# Editing an antibody Fv against an AlpA family regulator

The target was an AlpA family transcriptional regulator from Streptomyces.

Target sequence: MTTPHGRDGRPLVTTDLAAYSLGMTPKRFRDWARRRHLTPAGSRPNPARGQALALWDLADITDATQDKTPAGEQTPTHAA

Starting Fv, with heavy and light chains each numbered sequentially: VH: EVQLVESGGGLIQPGGSLRLSCAASGFNFSNFAMSWVRQAPGKGLEWVSVIDYDGTTYYADSVKGRFTISRDNSKNTLYLQMSSLRAEDTAVYYCARFVDLGFDYWGQGTMVTVSS VL: DIQMTQSPFTLSASVGDRVTITCRASQSIDDYLNWYQQKPGKAPKLLIYAADSLESGVPSRFSGSESGTDFTLTISSLQPEDFATYYCQQDYDSPLTFGQGTKVEIK

Predicted complex (target, then binder):
Amino acid sequence: MTTPHGRDGRPLVTTDLAAYSLGMTPKRFRDWARRRHLTPAGSRPNPARGQALALWDLADITDATQDKTPAGEQTPTHAA
Amino acid sequence: EVQLVESGGGLIQPGGSLRLSCAASGFNFSNFAMSWVRQAPGKGLEWVSVIDYDGTTYYADSVKGRFTISRDNSKNTLYLQMSSLRAEDTAVYYCARFVDLGFDYWGQGTMVTVSS
Amino acid sequence: DIQMTQSPFTLSASVGDRVTITCRASQSIDDYLNWYQQKPGKAPKLLIYAADSLESGVPSRFSGSESGTDFTLTISSLQPEDFATYYCQQDYDSPLTFGQGTKVEIK
Repeated sequence: MTTPHGRDGRPLVTTDLAAYSLGMTPKRFRDWARRRHLTPAGSRPNPARGQALALWDLADITDATQDKTPAGEQTPTHAA
Repeated sequence: EVQLVESGGGLIQPGGSLRLSCAASGFNFSNFAMSWVRQAPGKGLEWVSVIDYDGTTYYADSVKGRFTISRDNSKNTLYLQMSSLRAEDTAVYYCARFVDLGFDYWGQGTMVTVSS
Repeated sequence: DIQMTQSPFTLSASVGDRVTITCRASQSIDDYLNWYQQKPGKAPKLLIYAADSLESGVPSRFSGSESGTDFTLTISSLQPEDFATYYCQQDYDSPLTFGQGTKVEIK
């Protein structure tokens, strides 16, 4: 049992998958997360490159999209 | 608060073996990749090894075949087993947490001296 | 392997000076470049990741930029606590590699 899981039992997801789920590029997702003070819940090396991949808790992402952000912020449906 | 504490350094003769430990606290250790980075006295930083959360390992060419990184997630502990030690392995060895934000937390380091 | 070449090796400066340290990658590394500060007898501290993003708690006088394979760390107004050695590091490809360091000394 070594698969990392978030606080609601779902597997942690990579930045690419988190960004895709919000209709963002990975770079936009990192900026979005940083502005919301969201931090990675895990990490792993990228076997193709050597860089680490941040892993995110889907529950943290959900909370960040639903938190007390004032009216007007819209989750993008696809990257521009 | 994230803390990383290395131990196990010391003086060893060339060809000898030594095991370093790194005790982790303040985060979910089992979810993170962990790394060893070393620094020879008066020199720069050199990456040594990284281990994934699932135990997959990666090594610098300079240590491949002589060093083994491992982890015990039940003890929140990272290890570096060093063997066939050489004078050029003399360094402070740091335990570091590895994320796509670089090495964001480091321990205090433990000194390994390889000398006759 | 990706070589990271820092310049200068040593830099003398006074409090209040604008300090610039350069790091060149031997090949394209996108923005996978980090900067660390290290004081004598201490572990390195992450300052900047992804070429230009400040780590939490790092003063705004620190900034990073990139142009092609050239990366720059700038301290806009040097403070007494900034006298340290600075390292760049790429995490684009294995093996992970550091620059050789730039020591910033008091003039």

All structures and binding outcomes here were computed rather than measured.

## The heavy-chain loops and light CDR3

For the mutant combining heavy N31Q and F98Y, predicted affinity stayed about level with the starting design. In CDR1, heavy Gln31 gained a hydrogen bond to the backbone of target His5 but stopped touching Leu12. In CDR3, heavy Tyr98 added hydrogen bonds to the target backbone at Gly50 and Ala52. The extra bonds brought no evident advantage, and neither edit was kept.

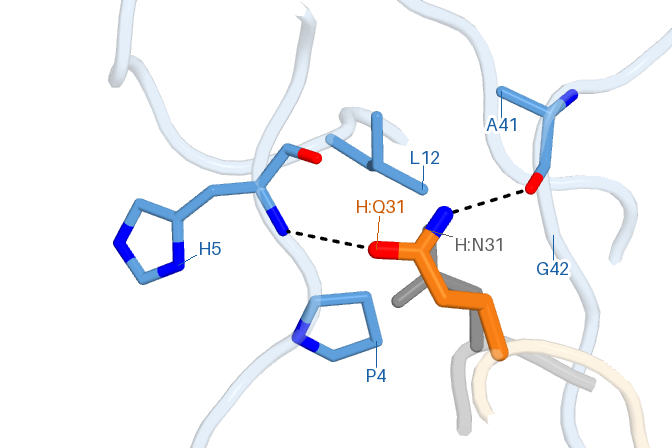
Heavy N31Q near target Pro4, His5 and Leu12, with the old side chain gray, the new one orange and target residues blue. In every panel, a dashed line is a polar contact in that particular model; the discussion ignores those that don't recur across predictions.

Taken together, light Y92R and S94W gave a mutant predicted to bind more tightly than the starting design. Light Ser94 had made a backbone hydrogen bond with target Arg49, whereas tryptophan lay against Pro45, Arg49 and Gly50 of that loop. Light Arg92 gave up the tyrosine's hydrogen bond and packing with target Arg49 and put like charges close together. The broad indole ring may have outweighed that repulsion, but the edits were not tested separately. Both were carried forward.

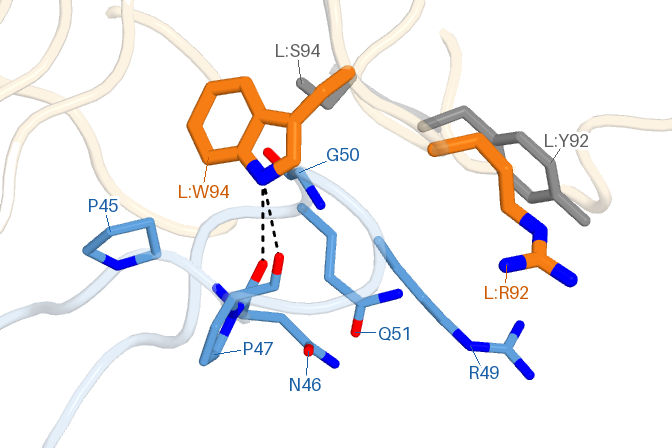
Light Y92R and S94W beside the target loop containing Pro45, Arg49 and Gly50.

Heavy Y53W with F98H was predicted to be highly beneficial relative to the best design so far. In CDR2, heavy Trp53 lost the tyrosine's hydrogen bond to target Arg44 and its contact with Leu55, but extended its packing along the target's N terminus to cover Met1 through Pro4. Heavy His98 kept its backbone bond to target Ser43 while shedding the phenylalanine's packing, and heavy Asp100 gained a backbone bond to target Gln51. Either edit could have driven the gain, and both were kept.

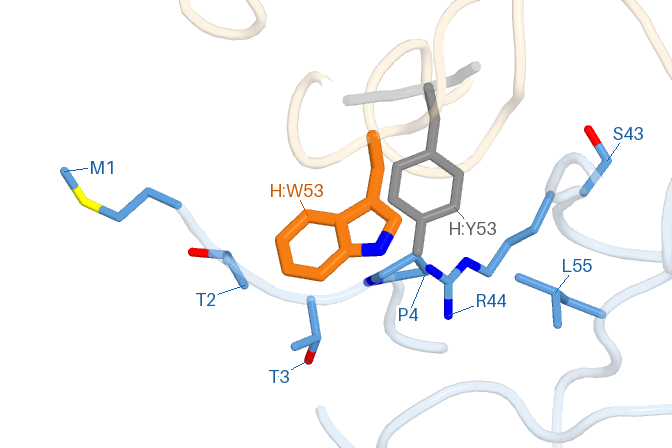
Heavy Y53W with target Met1 through Pro4, Arg44 and Leu55.

Heavy D52E sent predicted binding sharply down. Heavy Asp52 had rested against target Arg44 and Pro45 and formed a salt bridge with the arginine. The mutant could not be placed reliably on the target, so its contacts were unknown. Glutamate keeps the charge but adds a methylene group, which suggested that length mattered here. Aspartate stayed.

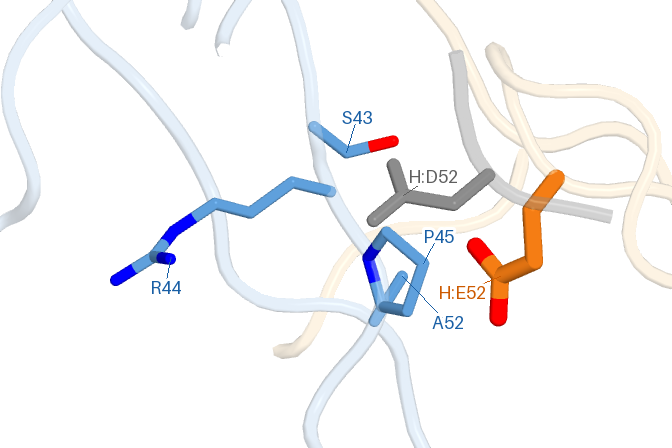
Heavy D52E near target Ser43, Arg44 and Pro45.

With heavy Y58L and D100Y, modelled binding weakened. Heavy Tyr58 had lain against target Pro45 and Pro47, while leucine found no lasting contact. Heavy Tyr100 preserved the aspartate's contacts and added target Pro40. Aromatic rings pack well on proline, so the loss at heavy position 58 seemed the likelier cause. Both edits were dropped.

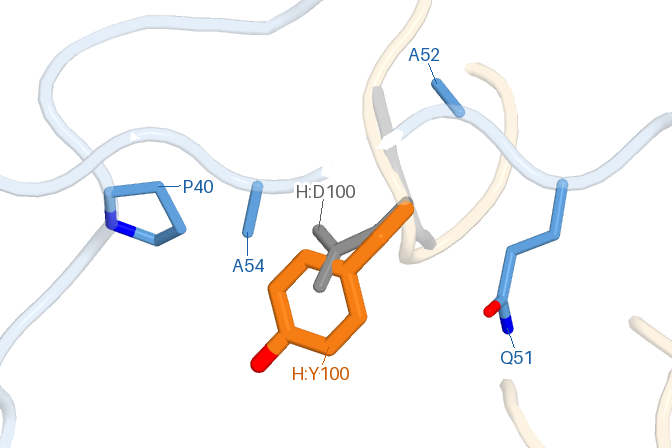
Heavy D100Y with target Pro40, Gln51 and Ala54.

## Around heavy CDR3 and light CDR2

For the mutant carrying heavy D104S and light S56A, predicted affinity fell steeply. Neither position touched the target consistently, before or after. Elsewhere, backbone hydrogen bonds disappeared between heavy Asp100 and target Gln51 and between light Asp91 and target Gly50, although heavy CDR3 gained some packing. A change in loop shape was one possible explanation. The pair was discarded.

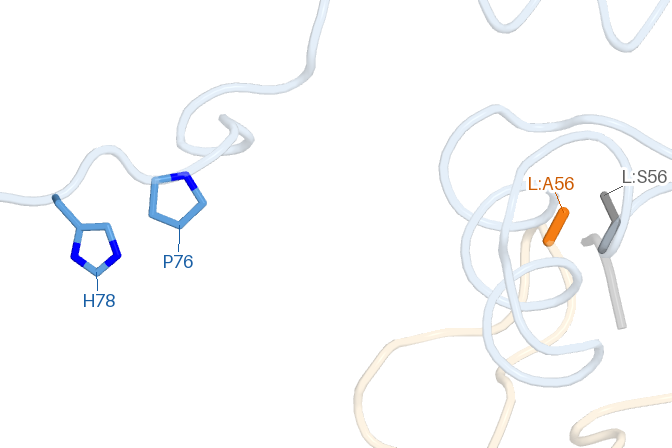
Light S56A with target Pro76 and His78.

Taken alone, heavy L101E was expected to give tighter binding than the best design so far. The leucine had made no stable contact, but glutamate formed a salt bridge with Arg30 on a target helix. Neighbouring heavy Asp100 also paired with that arginine in the new design, so charge complementarity plausibly explained the gain. The edit was carried forward.

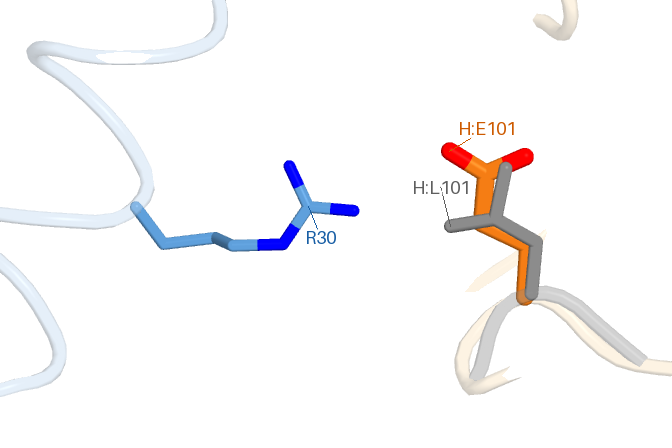
Heavy L101E and target Arg30.

Heavy V99T with light L54M was predicted to be about neutral for binding. Heavy Thr99, similar in shape to valine, rested on target Ser43 just as valine had. Light position 54 had no regular partner with either side chain. Neither edit was adopted.

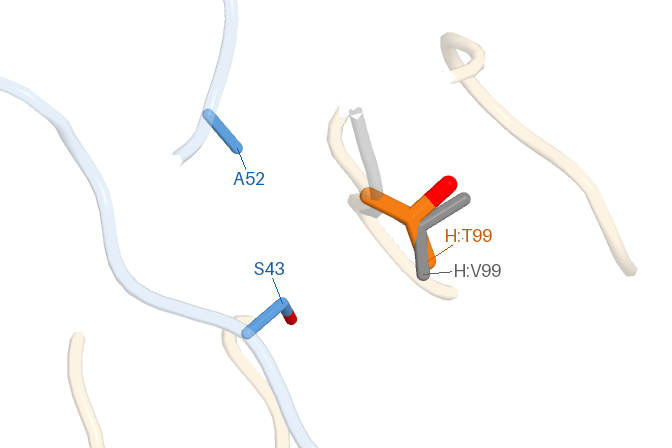
Heavy V99T beside target Ser43 and Ala52.

After heavy D100W, computed binding stayed roughly where it was. Tryptophan retained the contacts with target Gln51 and Ala54 and reached Pro40, but the salt bridges from heavy positions 100 and 101 to target Arg30 both vanished. Added packing may have balanced the lost charge pairing. The edit was not kept.

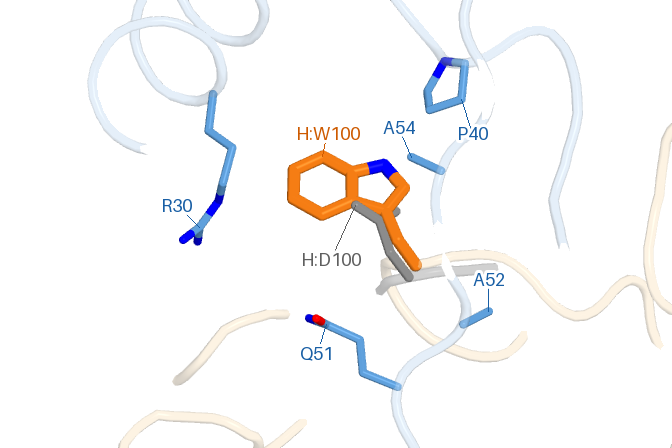
Heavy D100W with target Arg30, Pro40, Gln51 and Ala54.

With light E55Q, predicted binding held steady. Neither glutamate nor glutamine engaged the target consistently, which fitted the small consequence of removing this charge. The best design so far was unchanged.

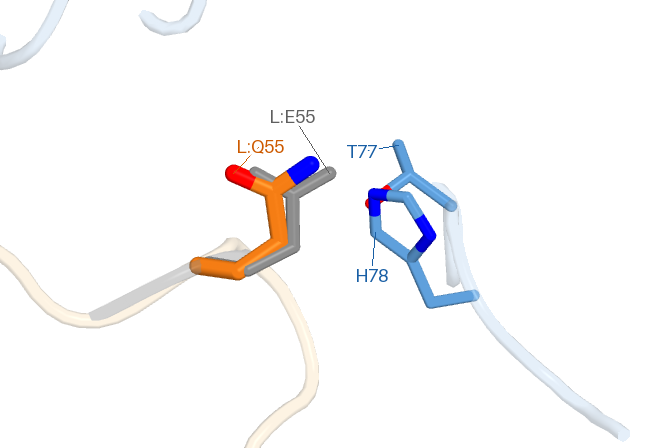
Light E55Q with target Thr77 and His78, the old binder laid onto the new pose.

For the mutant pairing heavy D100W with light L96I, predicted affinity stayed about level. Light Ile96 touched target Gly50 as leucine had. Heavy Trp100 again traded the salt bridges to target Arg30 for packing, this time also against the arginine itself. A salt bridge appeared between heavy Asp54 and target Arg44 without evident net benefit, and both edits were set aside.

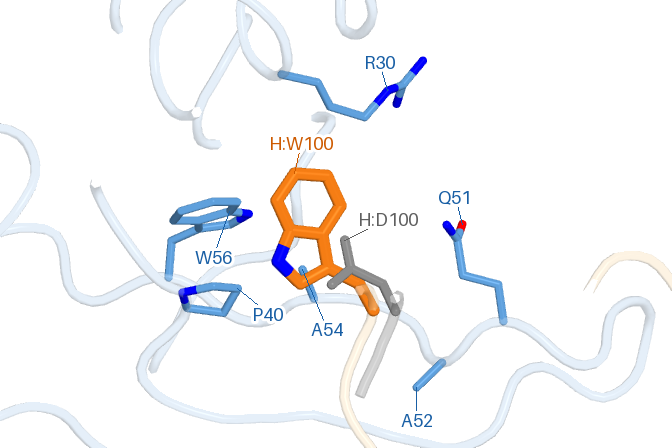
Heavy D100W among target Arg30, Pro40, Gln51 and Trp56.

Heavy D100W with light Y49T was predicted to be strongly detrimental. Light Tyr49, a framework residue, had hydrogen bonded to target Arg34, and the shorter threonine lost that contact. Heavy Trp100 spread onto target Trp56, and heavy Glu101 gained a salt bridge with target Arg34. Because heavy D100W alone had been about neutral, losing the tyrosine was the probable cause, at least in this combination. Neither edit was retained.

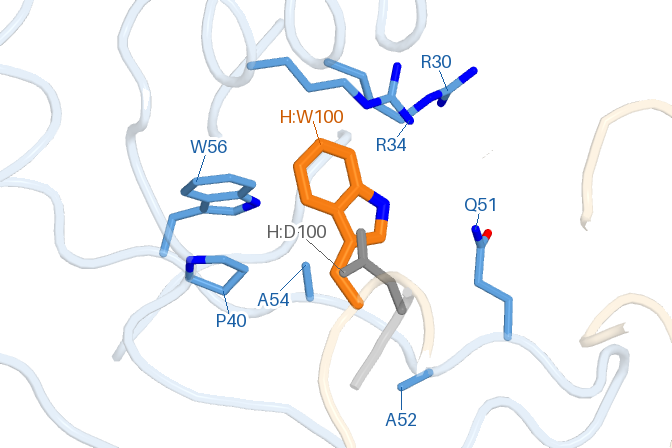
Heavy D100W with target Arg30, Arg34, Pro40 and Trp56.

## The loops along target Ala41 to Gln51

On its own, light D93E gave a mutant expected to bind about as tightly as the best design so far. Both acidic side chains only grazed target Gly50, so the extra length apparently had little to gain or disturb. Aspartate remained.

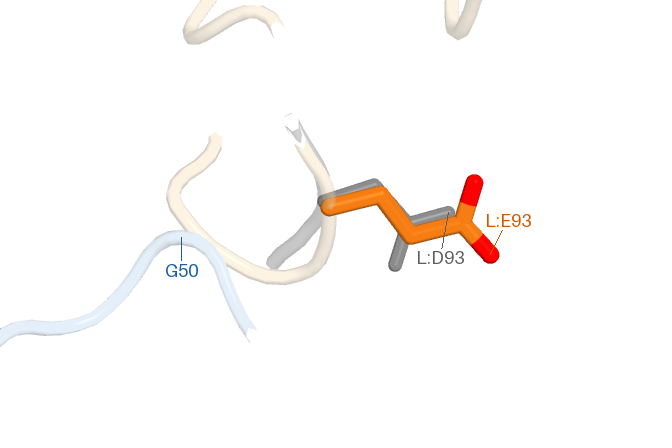
Light D93E beside target Gly50.

With heavy N31L and Y58G in place, computed binding went far down. Heavy Leu31 kept the main-chain bond with target Ser43 but lacked the amide for hydrogen bonding to the backbone of target His5 and Ala41. Heavy Gly58 left target Pro45 and Pro47 without the tyrosine's ring, and heavy Val50 also lost touch with target Pro45. Either edit could have been costly, and both were dropped.

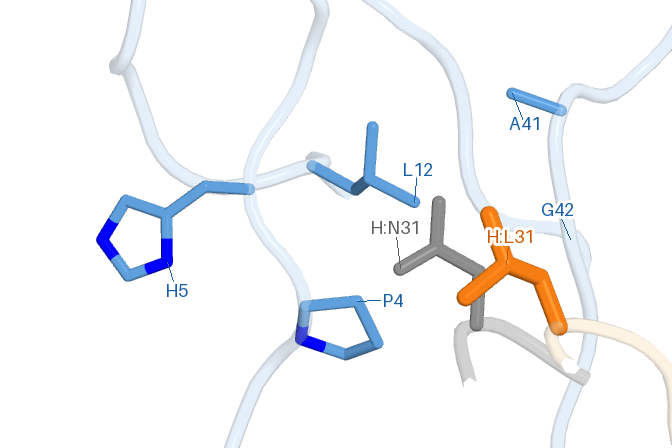
Heavy N31L near target Pro4, His5, Leu12 and Ala41.

With heavy F32N and light Y32R, predicted binding weakened greatly. Heavy Phe32 had covered target Ala41 and Gly42, and light Tyr32 had leaned on target Arg49 and Gln51. No dependable bound arrangement emerged for the mutant, so lost aromatic packing and repulsion from target Arg49 remained conjectures. Both original residues stayed.

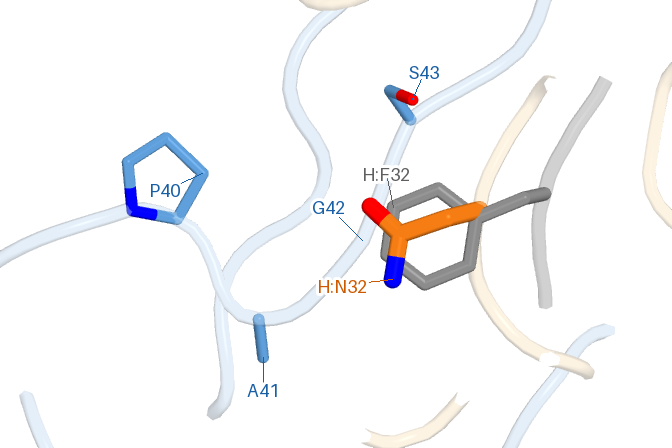
Heavy F32N along target Pro40 through Ser43.

For the mutant with light D91T and D93P, predicted affinity fell sharply. The contacts did not explain this: light Thr91 kept the backbone bonds with target Gly50 and Gln51, and light Pro93 still only brushed target Gly50. Proline might have strained the loop, but its effect was not isolated. The edits were discarded.

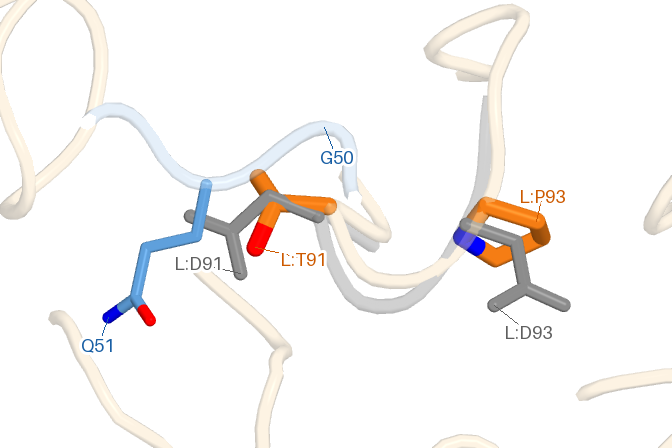
Light D91T and D93P beside target Gly50 and Gln51.

## The whole interface

The best design overall carried heavy Y53W, F98H and L101E with light Y92R and S94W. It was predicted to bind far better than the starting design, and its interface was modelled with confidence.

Final sequence: VH: EVQLVESGGGLIQPGGSLRLSCAASGFNFSNFAMSWVRQAPGKGLEWVSVIDWDGTTYYADSVKGRFTISRDNSKNTLYLQMSSLRAEDTAVYYCARHVDEGFDYWGQGTMVTVSS VL: DIQMTQSPFTLSASVGDRVTITCRASQSIDDYLNWYQQKPGKAPKLLIYAADSLESGVPSRFSGSESGTDFTLTISSLQPEDFATYYCQQDRDWPLTFGQGTKVEIK

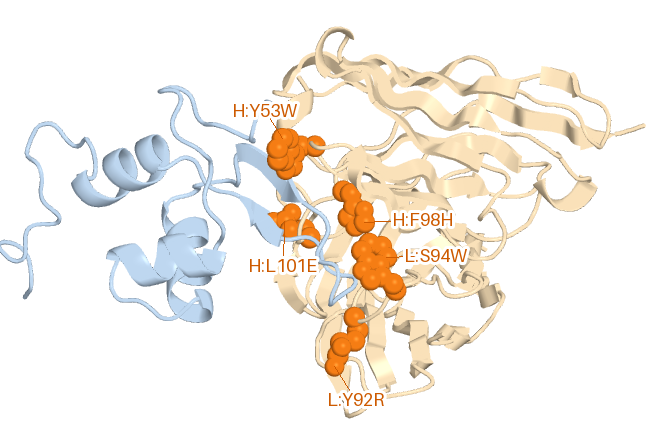
The final complex, with the target pale blue, the binder pale orange and side chains that differ from the start as orange spheres.

The predictions favored a binder that hydrogen bonded along the target's strand and loop from Ala41 to Gln51, through heavy Asn31, Ala33, His98 and Asp100 and light Asp91 and Arg92, largely using backbone atoms. Around these they favored aromatic side chains: heavy Trp53 on the target's N terminus, heavy Phe32 on its strand, heavy Tyr58 on its loop prolines, and light Tyr32 and Trp94 around its Arg49. The evidence for those rings came from paired edits.

The target's arginines were best met by acidic or polar partners: short heavy Asp52 for target Arg44, heavy Glu101 for target Arg30, and probably light Tyr49 for target Arg34. Heavy position 100 tolerated tryptophan without benefit, and conservative edits at the margins, such as light E55Q and D93E, changed little. The predictions argued against lengthening heavy Asp52 and against replacing contacting aromatic residues with small or aliphatic ones. They also called for caution at heavy Asp104 and light Ser56, Asp91 and Asp93, where paired edits sharply lowered predicted binding even though the edited residues' own contacts did not change.